# Tuning a minibinder against a plasmid stabilization protein

The surface we are looking at is mostly helical: a patch of leucine and phenylalanine side chains bordered by glutamates and aspartates, with a tyrosine on a neighbouring strand. It belongs to our target, a plasmid stabilization protein from Verrucomicrobiota, and a 94-residue minibinder covers it. Nothing here is measured in an experiment; structures and binding effects alike are computational predictions.

Target sequence: MKSQPVEYLERIEDDLLQAFDFYDSWLADGAEKFTEKFDDAIRWIEWNPELYPKKYRFYRRVILQRSYYAVYYVIEERVTTVVAVLDMRQEPKRIRQMLEARRKLLRAKRNQKWRR

Starting binder: EREREGMTEEEREREFERRIEREERRASAIDQLDAFKDESARELIRRGNFRLLFRLYRMRQEFLREHGGESEEEQRRRLRELAREVDREIERAR

The two are predicted to dock like this:
């Protein structure tokens, strides 16, 4: 068990804003409640990145309690990177396609900086 | 649901493209208010302060609900007030 800092793809802001809109339209104080669940999940991921199972290749997934949303992340050498926060009602194939698109963004970001 | 099981590949691809377009559109909408273009706030959010993101989101939604129909001149004064509130939230988030 090895704690690591958590980083976020820039697209995560968009994922969260989308979830905020959904939850606020659905529940009183929905975006606030969603934010609390998201923060809790991140604290667990930071504490033990291997806590949640792999669901596709190297992508790990935590389903947010009493929610349609899940957090997808990858464990890297020194950081754990959140790559998507997605509504689980989508087709599994579409989720995998989204994750591959997000992986391309992560690789591009690492190549610009990692290209040591 | 069951509809996902019966969809053609073309239908799935079209759904995926629509989802991508919605994500791009939402990001743009939030950034249009000057109060939310603050670089310090964006840096904190990029580092994971999503409680700040939620608070700014709520402030924007309340502003639009209460003042979205007002004249541009009236909104400008209120946007300055909102900017001060954003600065206070950023200070608290540091």
């Amino acid at each position: 068990m090895k704690s690591q800092p958590v980083e976020y793809l820039e697209r995560i802001e968009d994922d969260l804003l989308q979830a905020f809109d959904f939850y606020d339209s659905w529940l009183a104080d929905g975006a606030e409640k969603f934010t609390e669940k998201f923060d809790d999940a991140i604290r667990w991921i930071e504490w033990n990145p291997e806590l949640y199972p792999k669901k596709y290749r190297f992508y790990r997934r935590v389903i947010l309690q009493r929610s349609y949303y899940a957090v997808y992340y990858v464990i890297e050498e020194r950081v754990t990177t959140v790559v998507a926060v997605l509504d689980m009602r989508q087709e599994p194939k579409r989720i995998r396609q989204m994750l591959e698109a997000r992986r391309k963004l992560l690789r591009a970001k690492r190549n610009q900086k990692w290209r040591r | 649901e069951r509809e996902r099981e019966g969809m053609t590949e073309e239908e799935r691809e079209r759904e995926f493209e629509r989802r991508i377009e919605r994500e791009e559109r939402r990001a743009s909408a939030i950034d249009q208010l000057d109060a939310f273009k603050d670089e310090s706030a964006r840096e904190l959010i990029r580092r994971g302060n999503f409680r700040l993101l939620f608070r700014l989101y709520r402030m924007r939604q309340e502003f639009l609900r209460e003042h979205g129909g007002e004249s541009e001149e009236e909104q400008r004064r209120r946007l300055r007030e909102l900017a001060r509130e954003v600065d206070r939230e950023i200070e608290r988030a540091r």

The binder begins by leaning mainly on its third helix. Its Phe50 sits against the target's Tyr8, Leu16 and Phe38, and its Leu53 and Phe54 flank the target's Phe20. Binder Tyr57 hydrogen-bonds to target Asp21 and Asp24, while binder Arg58 forms a salt bridge with target Glu32. From the second helix, Ile45 reaches the target's Glu13.

All mutations are in the binder, and we compare each variant with the parent sequence, the best design up to that point.

## 1. R26E and Q61V

Predicted binding with R26E and Q61V worsens sharply. Loop position 26 has no lasting contact with the target as arginine or glutamate. Gln61, on the third helix, grazes the target's Asp21, and valine, shorter and unable to hydrogen-bond, loses that touch. The binder also moves, and its Phe54 leaves the target's Thr35. Either mutation could be responsible, and we keep neither.

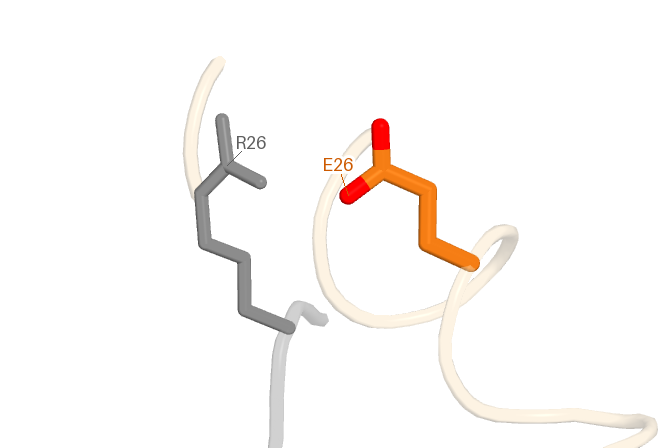
R26E, with the old binder overlaid on the new pose and no target residue near enough to draw; close-ups show old side chains in gray, new ones in orange and target residues in blue. Throughout, dashed lines are the polar contacts of just the one model drawn; only those that persist from model to model count as bonds in the text.

## 2. I20Y

Judged against the parent sequence, I20Y is predicted to confer diminished binding. Neither residue engages the target from this spot on the first helix, yet the binder repositions and its Phe54 again loses the target's Thr35. Perhaps the larger ring disturbs the binder's own packing. Ile20 stays.

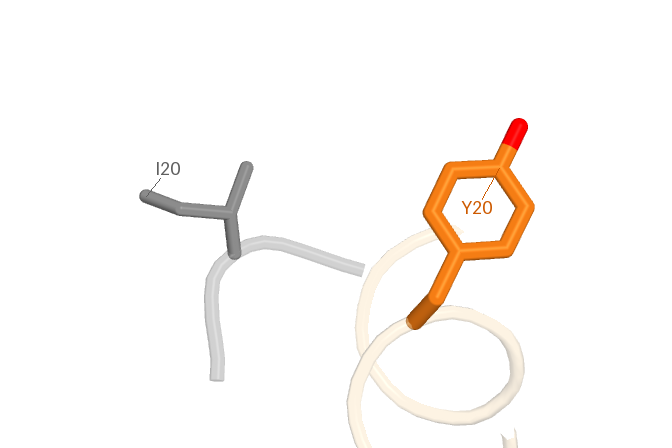
I20Y, with the old binder superimposed on the new pose and no target residue within range.

## 3. E5D, E9N and E23L

With E5D, E9N and E23L, the binder is expected to bind less tightly. These positions, in the opening loop and first helix, stay clear of the target before and after. In the altered pose, binder Arg58 gains a salt bridge to target Asp24, but binder Leu53 lets go of target Leu16 and Leu17. The lost nonpolar contact may outweigh the new charge pair, and the parent sequence stands.

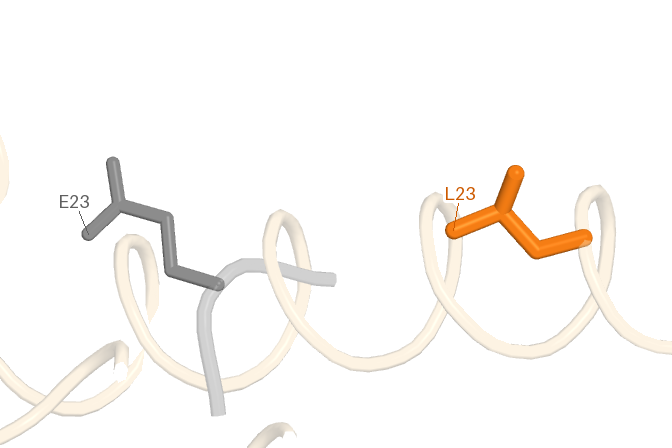
E23L, with the old binder laid over the new pose and no target residue close enough to show.

## 4. R19E and R26E

For the variant carrying R19E and R26E, the predicted affinity declines. Both mutations reverse a charge away from the interface, in the first helix and the loop after it. The binder resettles, pairing its Arg46 with the target's Glu10 while its Phe54 parts from the target's Thr35. Added negative charge may be unwelcome near an acidic surface, though no direct contact shows this. We drop both.

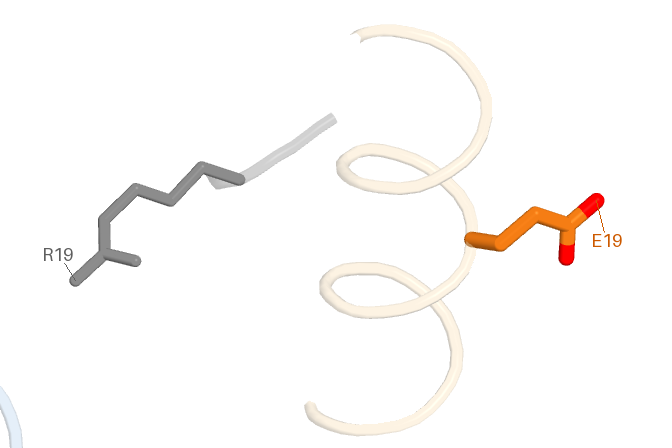
R19E, with the old binder overlaid on the new pose and no target residue in drawing range.

## 5. E23F, I45A and F50R

Binding is evaluated for E23F, I45A and F50R, which together hurt it severely in the prediction. The variant cannot be placed reliably on the target, so we can reason only from the old contacts. Glu23 has none in the parent sequence, but alanine trims the side chain that meets the target's Glu13, and arginine brings a charge to the position facing Tyr8, Leu16 and Phe38. Losing that nonpolar anchor is a plausible cause, although it is not tested alone. All three are discarded.

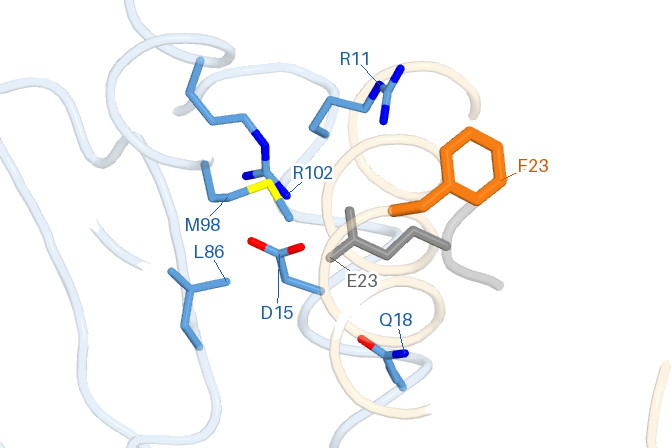
E23F, with the variant laid onto the earlier design's pose, beside target Arg11, Asp15, Gln18, Leu86, Met98 and Arg102.

## 6. R4Q, F16H and L53Y

Computed binding with R4Q, F16H and L53Y worsens. Binder positions 4 and 16 lie outside the interface. Leu53 lies within it, against the target's Glu13, Leu16, Leu17 and Phe20. Tyrosine adds a hydrogen bond to Glu13 but gives up Leu16, and as the binder moves, its Arg42 and Arg58 find the target's Glu10 and Asp24, respectively.

So we have new polar contacts and still a poorer prediction. Tyrosine may fit this greasy spot less well, or F16H may unsettle the binder itself. The parent sequence is unchanged.

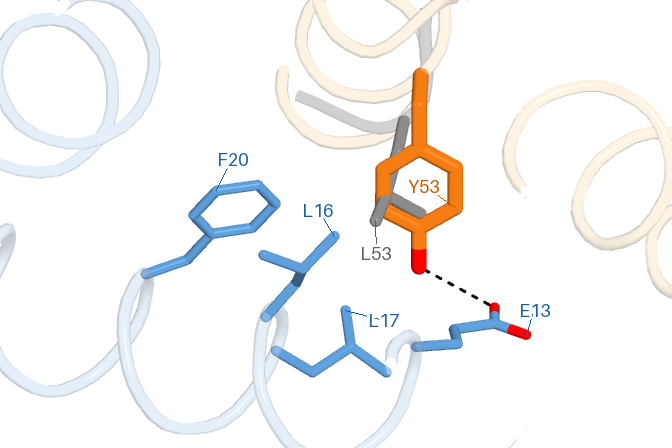
L53Y beside target Glu13, Leu16, Leu17 and Phe20.

## 7. R47K

Compared with the parent sequence, R47K is predicted to weaken binding. This second-helix position keeps its positive charge, and both side chains only brush the target's Tyr8. The binder sits somewhat differently, but the contacts offer no explanation. We retain Arg47.

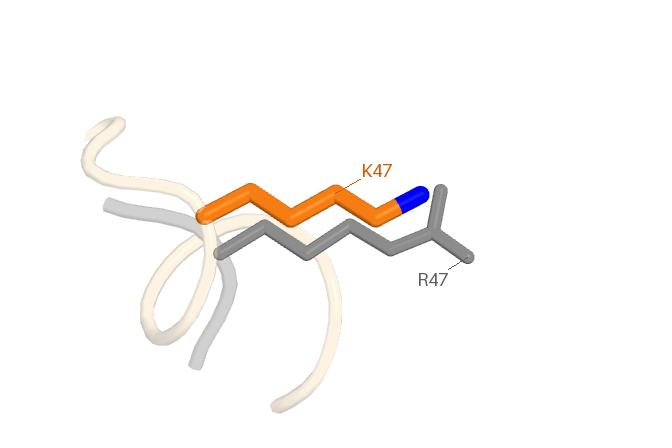
R47K, with no target residue near enough to appear.

## 8. E5I and R46N

With E5I and R46N, we expect the binder to bind less tightly. Loop position 5 remains away from the target. On the second helix, Arg46 lightly touches the target's Tyr8 and Glu10, which the shorter, neutral asparagine does not.

The binder rearranges: its Ala41 meets target Glu13, Ile45 meets Tyr8 and Arg58 pairs with Asp24, while its Leu53 loses Leu17. Removing a positive charge near Glu10 may contribute to the decline. Neither mutation is kept.

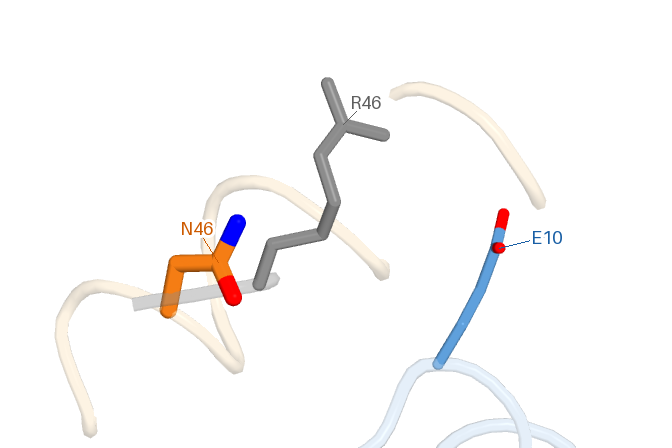
R46N next to target Glu10.

## 9. A27S and I45V

For the variant with A27S and I45V, the predicted affinity holds about steady. Loop position 27 stays out of contact. Valine is smaller than isoleucine, yet in the adjusted pose it touches the target's Tyr8 and Ile12 as well as Glu13. Binder Arg42 also reaches Glu13 and Arg58 bridges to Asp24, but binder Leu53 slips off Leu17. Gains and losses may cancel, and we stay with the parent sequence.

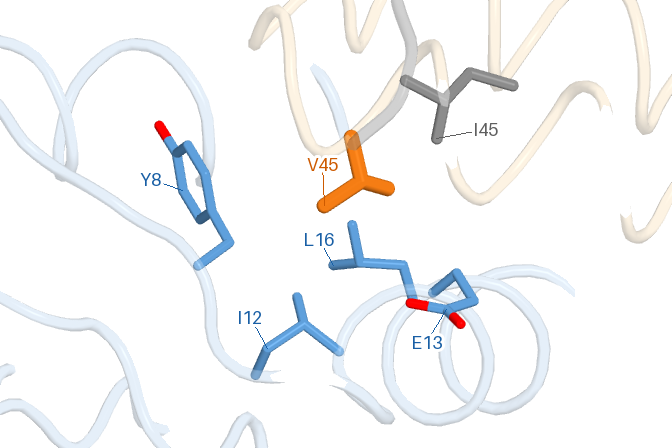
I45V among target Tyr8, Ile12, Glu13 and Leu16.

## 10. E3R and F54L

Next come E3R and F54L, which together help predicted binding. Position 3, in the opening loop, makes no lasting target contact. Leu54 covers the same target residues as the phenylalanine it replaces: Phe20, Ala31, Glu32 and Thr35. The binder reseats, and its Arg58 gains the salt bridge to Asp24.

We have seen that bridge in poorer variants, so it cannot be the whole story. Leucine may fit more comfortably, or the added positive charge may suit the acidic target. Both mutations enter the parent sequence.

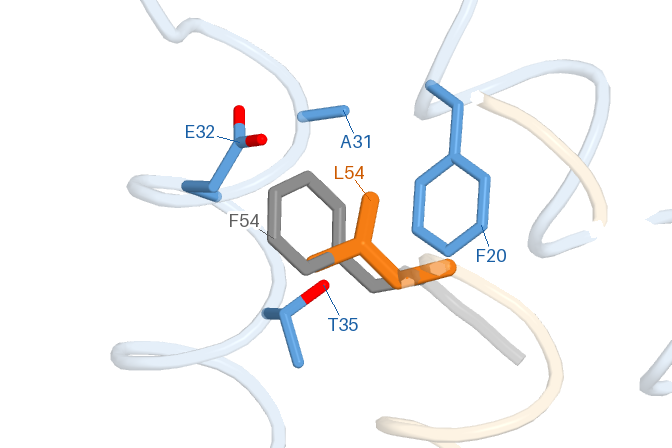
F54L against target Phe20, Ala31, Glu32 and Thr35.

## 11. S40N

Modelled binding with S40N improves. Here a single mutation earns the credit, although neither serine nor asparagine engages the target from this second-helix position. Binder Ile45 gains contact with the target's Tyr8 and Glu13, while binder Leu53 releases Glu13 and Leu17. The effect seems indirect, perhaps through how the second helix sits. We carry Asn40 forward.

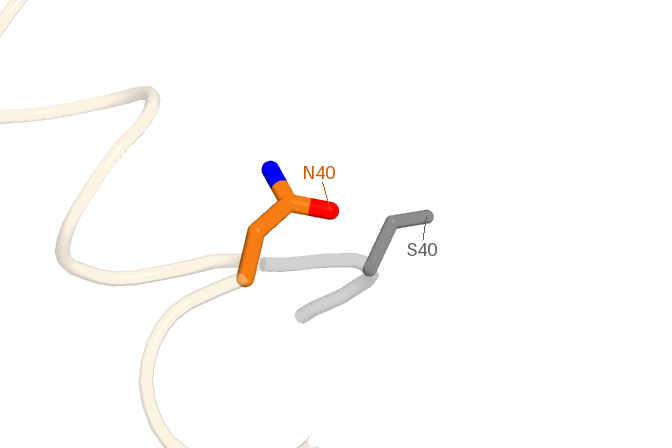
S40N, with no target residue close enough to draw.

## 12. F50M, L53R and L54I

Judged against the parent sequence, F50M, L53R and L54I confer greatly diminished binding in the prediction. All three sit on the third helix. Met50 keeps the target's Leu16 and Phe38 and adds Phe20, Thr35 and Asp39, but loses Tyr8. Arg53 forms a salt bridge with Glu13 while still lying against Leu16 and Phe20. Ile54 adds Thr35 to leucine's contacts. Elsewhere, binder Tyr57 gains Leu17 and Ala31, Arg60 gains Leu17, and Ile45 loses Glu13.

Notice that a broader interface need not be a better one. A charge against nonpolar residues, the loss of a rigid ring and a beta-branched residue in a helix could each carry a cost. We keep none of them.

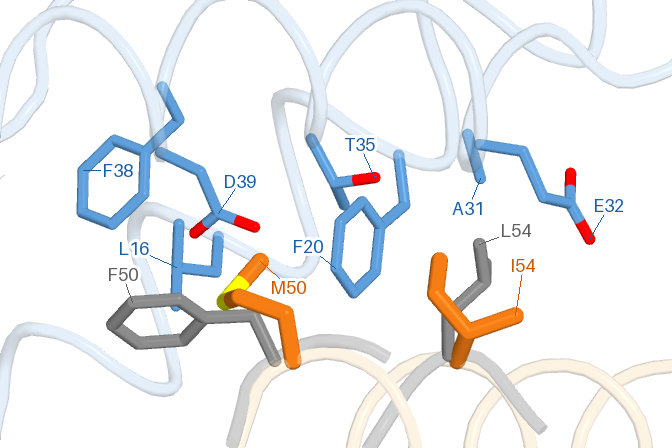
F50M and L54I with target Leu16, Phe20, Ala31, Glu32, Thr35, Phe38 and Asp39.

## 13. A27P, I45V and H67F

With A27P, I45V and H67F, the binder is expected to bind more tightly. Loop positions 27 and 67 remain off the target. Valine at 45 keeps the target's Tyr8 and Glu13 and trades Leu16 for Ile12. Binder Arg42 gives up its salt bridge with Glu10, but now hydrogen-bonds to the backbone of Tyr8 and rests against Glu13. Binder Leu53 recovers Leu17.

The smaller valine may let the second helix nestle in, and proline may stiffen its loop. But I45V brought no clear gain in variant 9, so we cannot single it out. All three join the parent sequence.

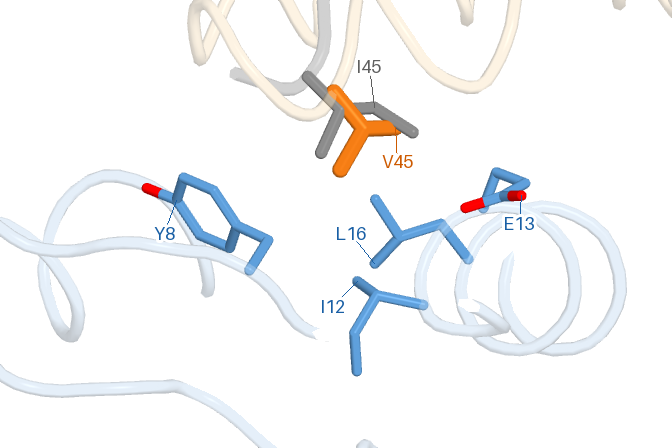
I45V alongside target Tyr8, Ile12, Glu13 and Leu16.

## 14. K37V and D38L

For the K37V and D38L variant, the computed affinity is essentially level. On the second helix, Lys37 lies against the target's Leu17, which the shorter valine only skims, and position 38 makes no lasting contact either way. Making this edge greasier appears to buy nothing, so the parent sequence stands.

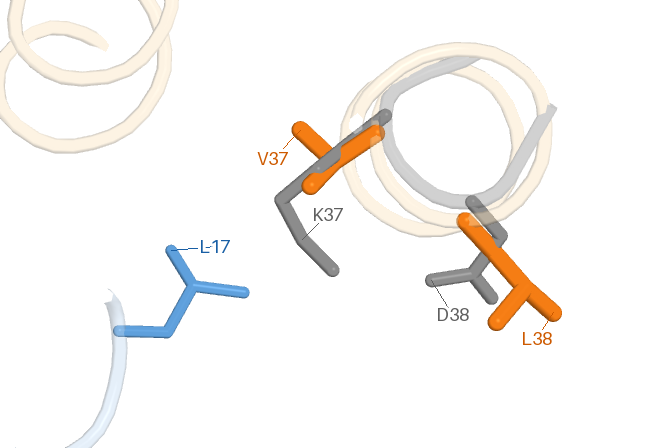
K37V and D38L near target Leu17.

## 15. Q32G

We evaluate Q32G, which hurts predicted binding badly. Position 32, on the second helix, engages the target as neither residue. Yet binder Arg42 loses its hydrogen bond to the target's Tyr8 backbone, Arg51 its salt bridge with Asp39, and Leu53 its contact with Leu17. Glycine tends to destabilize helices, so we infer that the scaffold supporting the interface loosens. Gln32 stays.

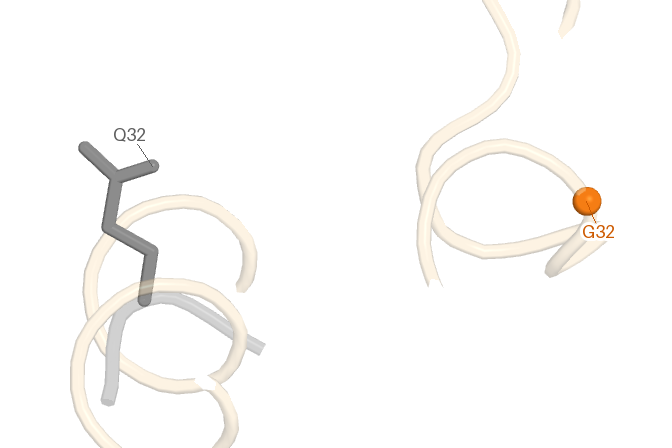
Q32G, with the old binder superimposed on the new pose and no target residue within range.

## 16. R26T

Predicted binding with R26T holds roughly where it was. Neither residue engages the target from this loop. Arginine thus seems dispensable here, which suggests that the earlier R26E variants suffer from the glutamate or their companion mutations, although the parent sequence has changed since then. With no gain, we leave Arg26 in place.

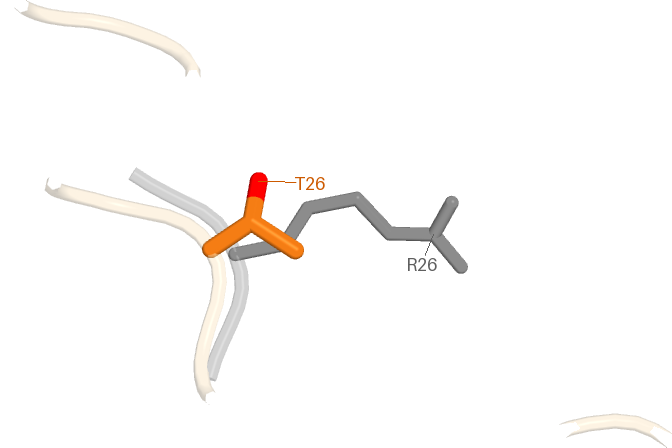
R26T, with no target residue near enough to show.

The best design overall is variant 13, carrying E3R, A27P, S40N, I45V, F54L and H67F. Its predicted binding is far better than that of the starting binder, and its interface is modelled with confidence.

Final binder: ERRREGMTEEEREREFERRIEREERRPSAIDQLDAFKDENARELVRRGNFRLLLRLYRMRQEFLREFGGESEEEQRRRLRELAREVDREIERAR

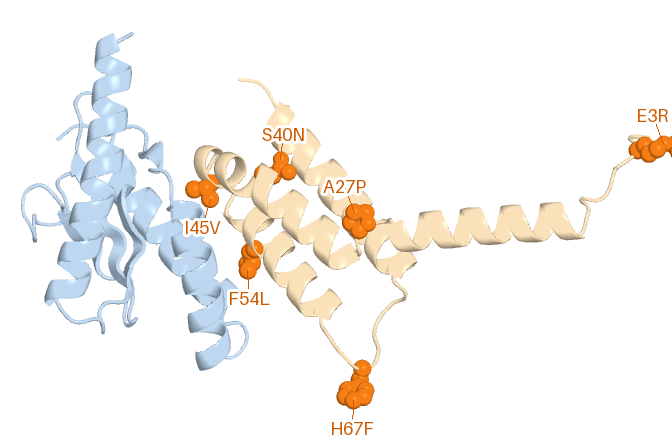
The whole final complex, with the target in pale blue, the binder in pale orange and side chains that differ from the start as orange spheres.

So what does this target want? At the centre, the predictions favor nonpolar side chains on the binder's third helix: Phe50 against the target's Tyr8, Leu16 and Phe38, Leu53 against Leu16, Leu17 and Phe20, and Leu54 against Phe20, Ala31 and Glu32. On the second helix, they favor a compact hydrophobic residue such as Val45, facing Tyr8, Ile12 and Glu13, with Ala41 and Lys37 lining the edge.

At the rim, the favored design offers hydrogen-bond donors and positive charges. Its Tyr57 lies over the target's Leu17 and Phe20 and bonds to Asp21 and Asp24, and its Gln61 also bonds to Asp24. Binder Arg58 pairs with Asp24 and Glu32, Arg51 pairs with Asp39, and Arg42 holds the backbone of Tyr8.

The predictions disfavor variants that put charged or polar groups at binder positions 50 or 53, or that turn arginines into glutamates, though those changes are only tested in combination. The clearest single warning is glycine at position 32: even a residue away from the interface can matter greatly to predicted binding.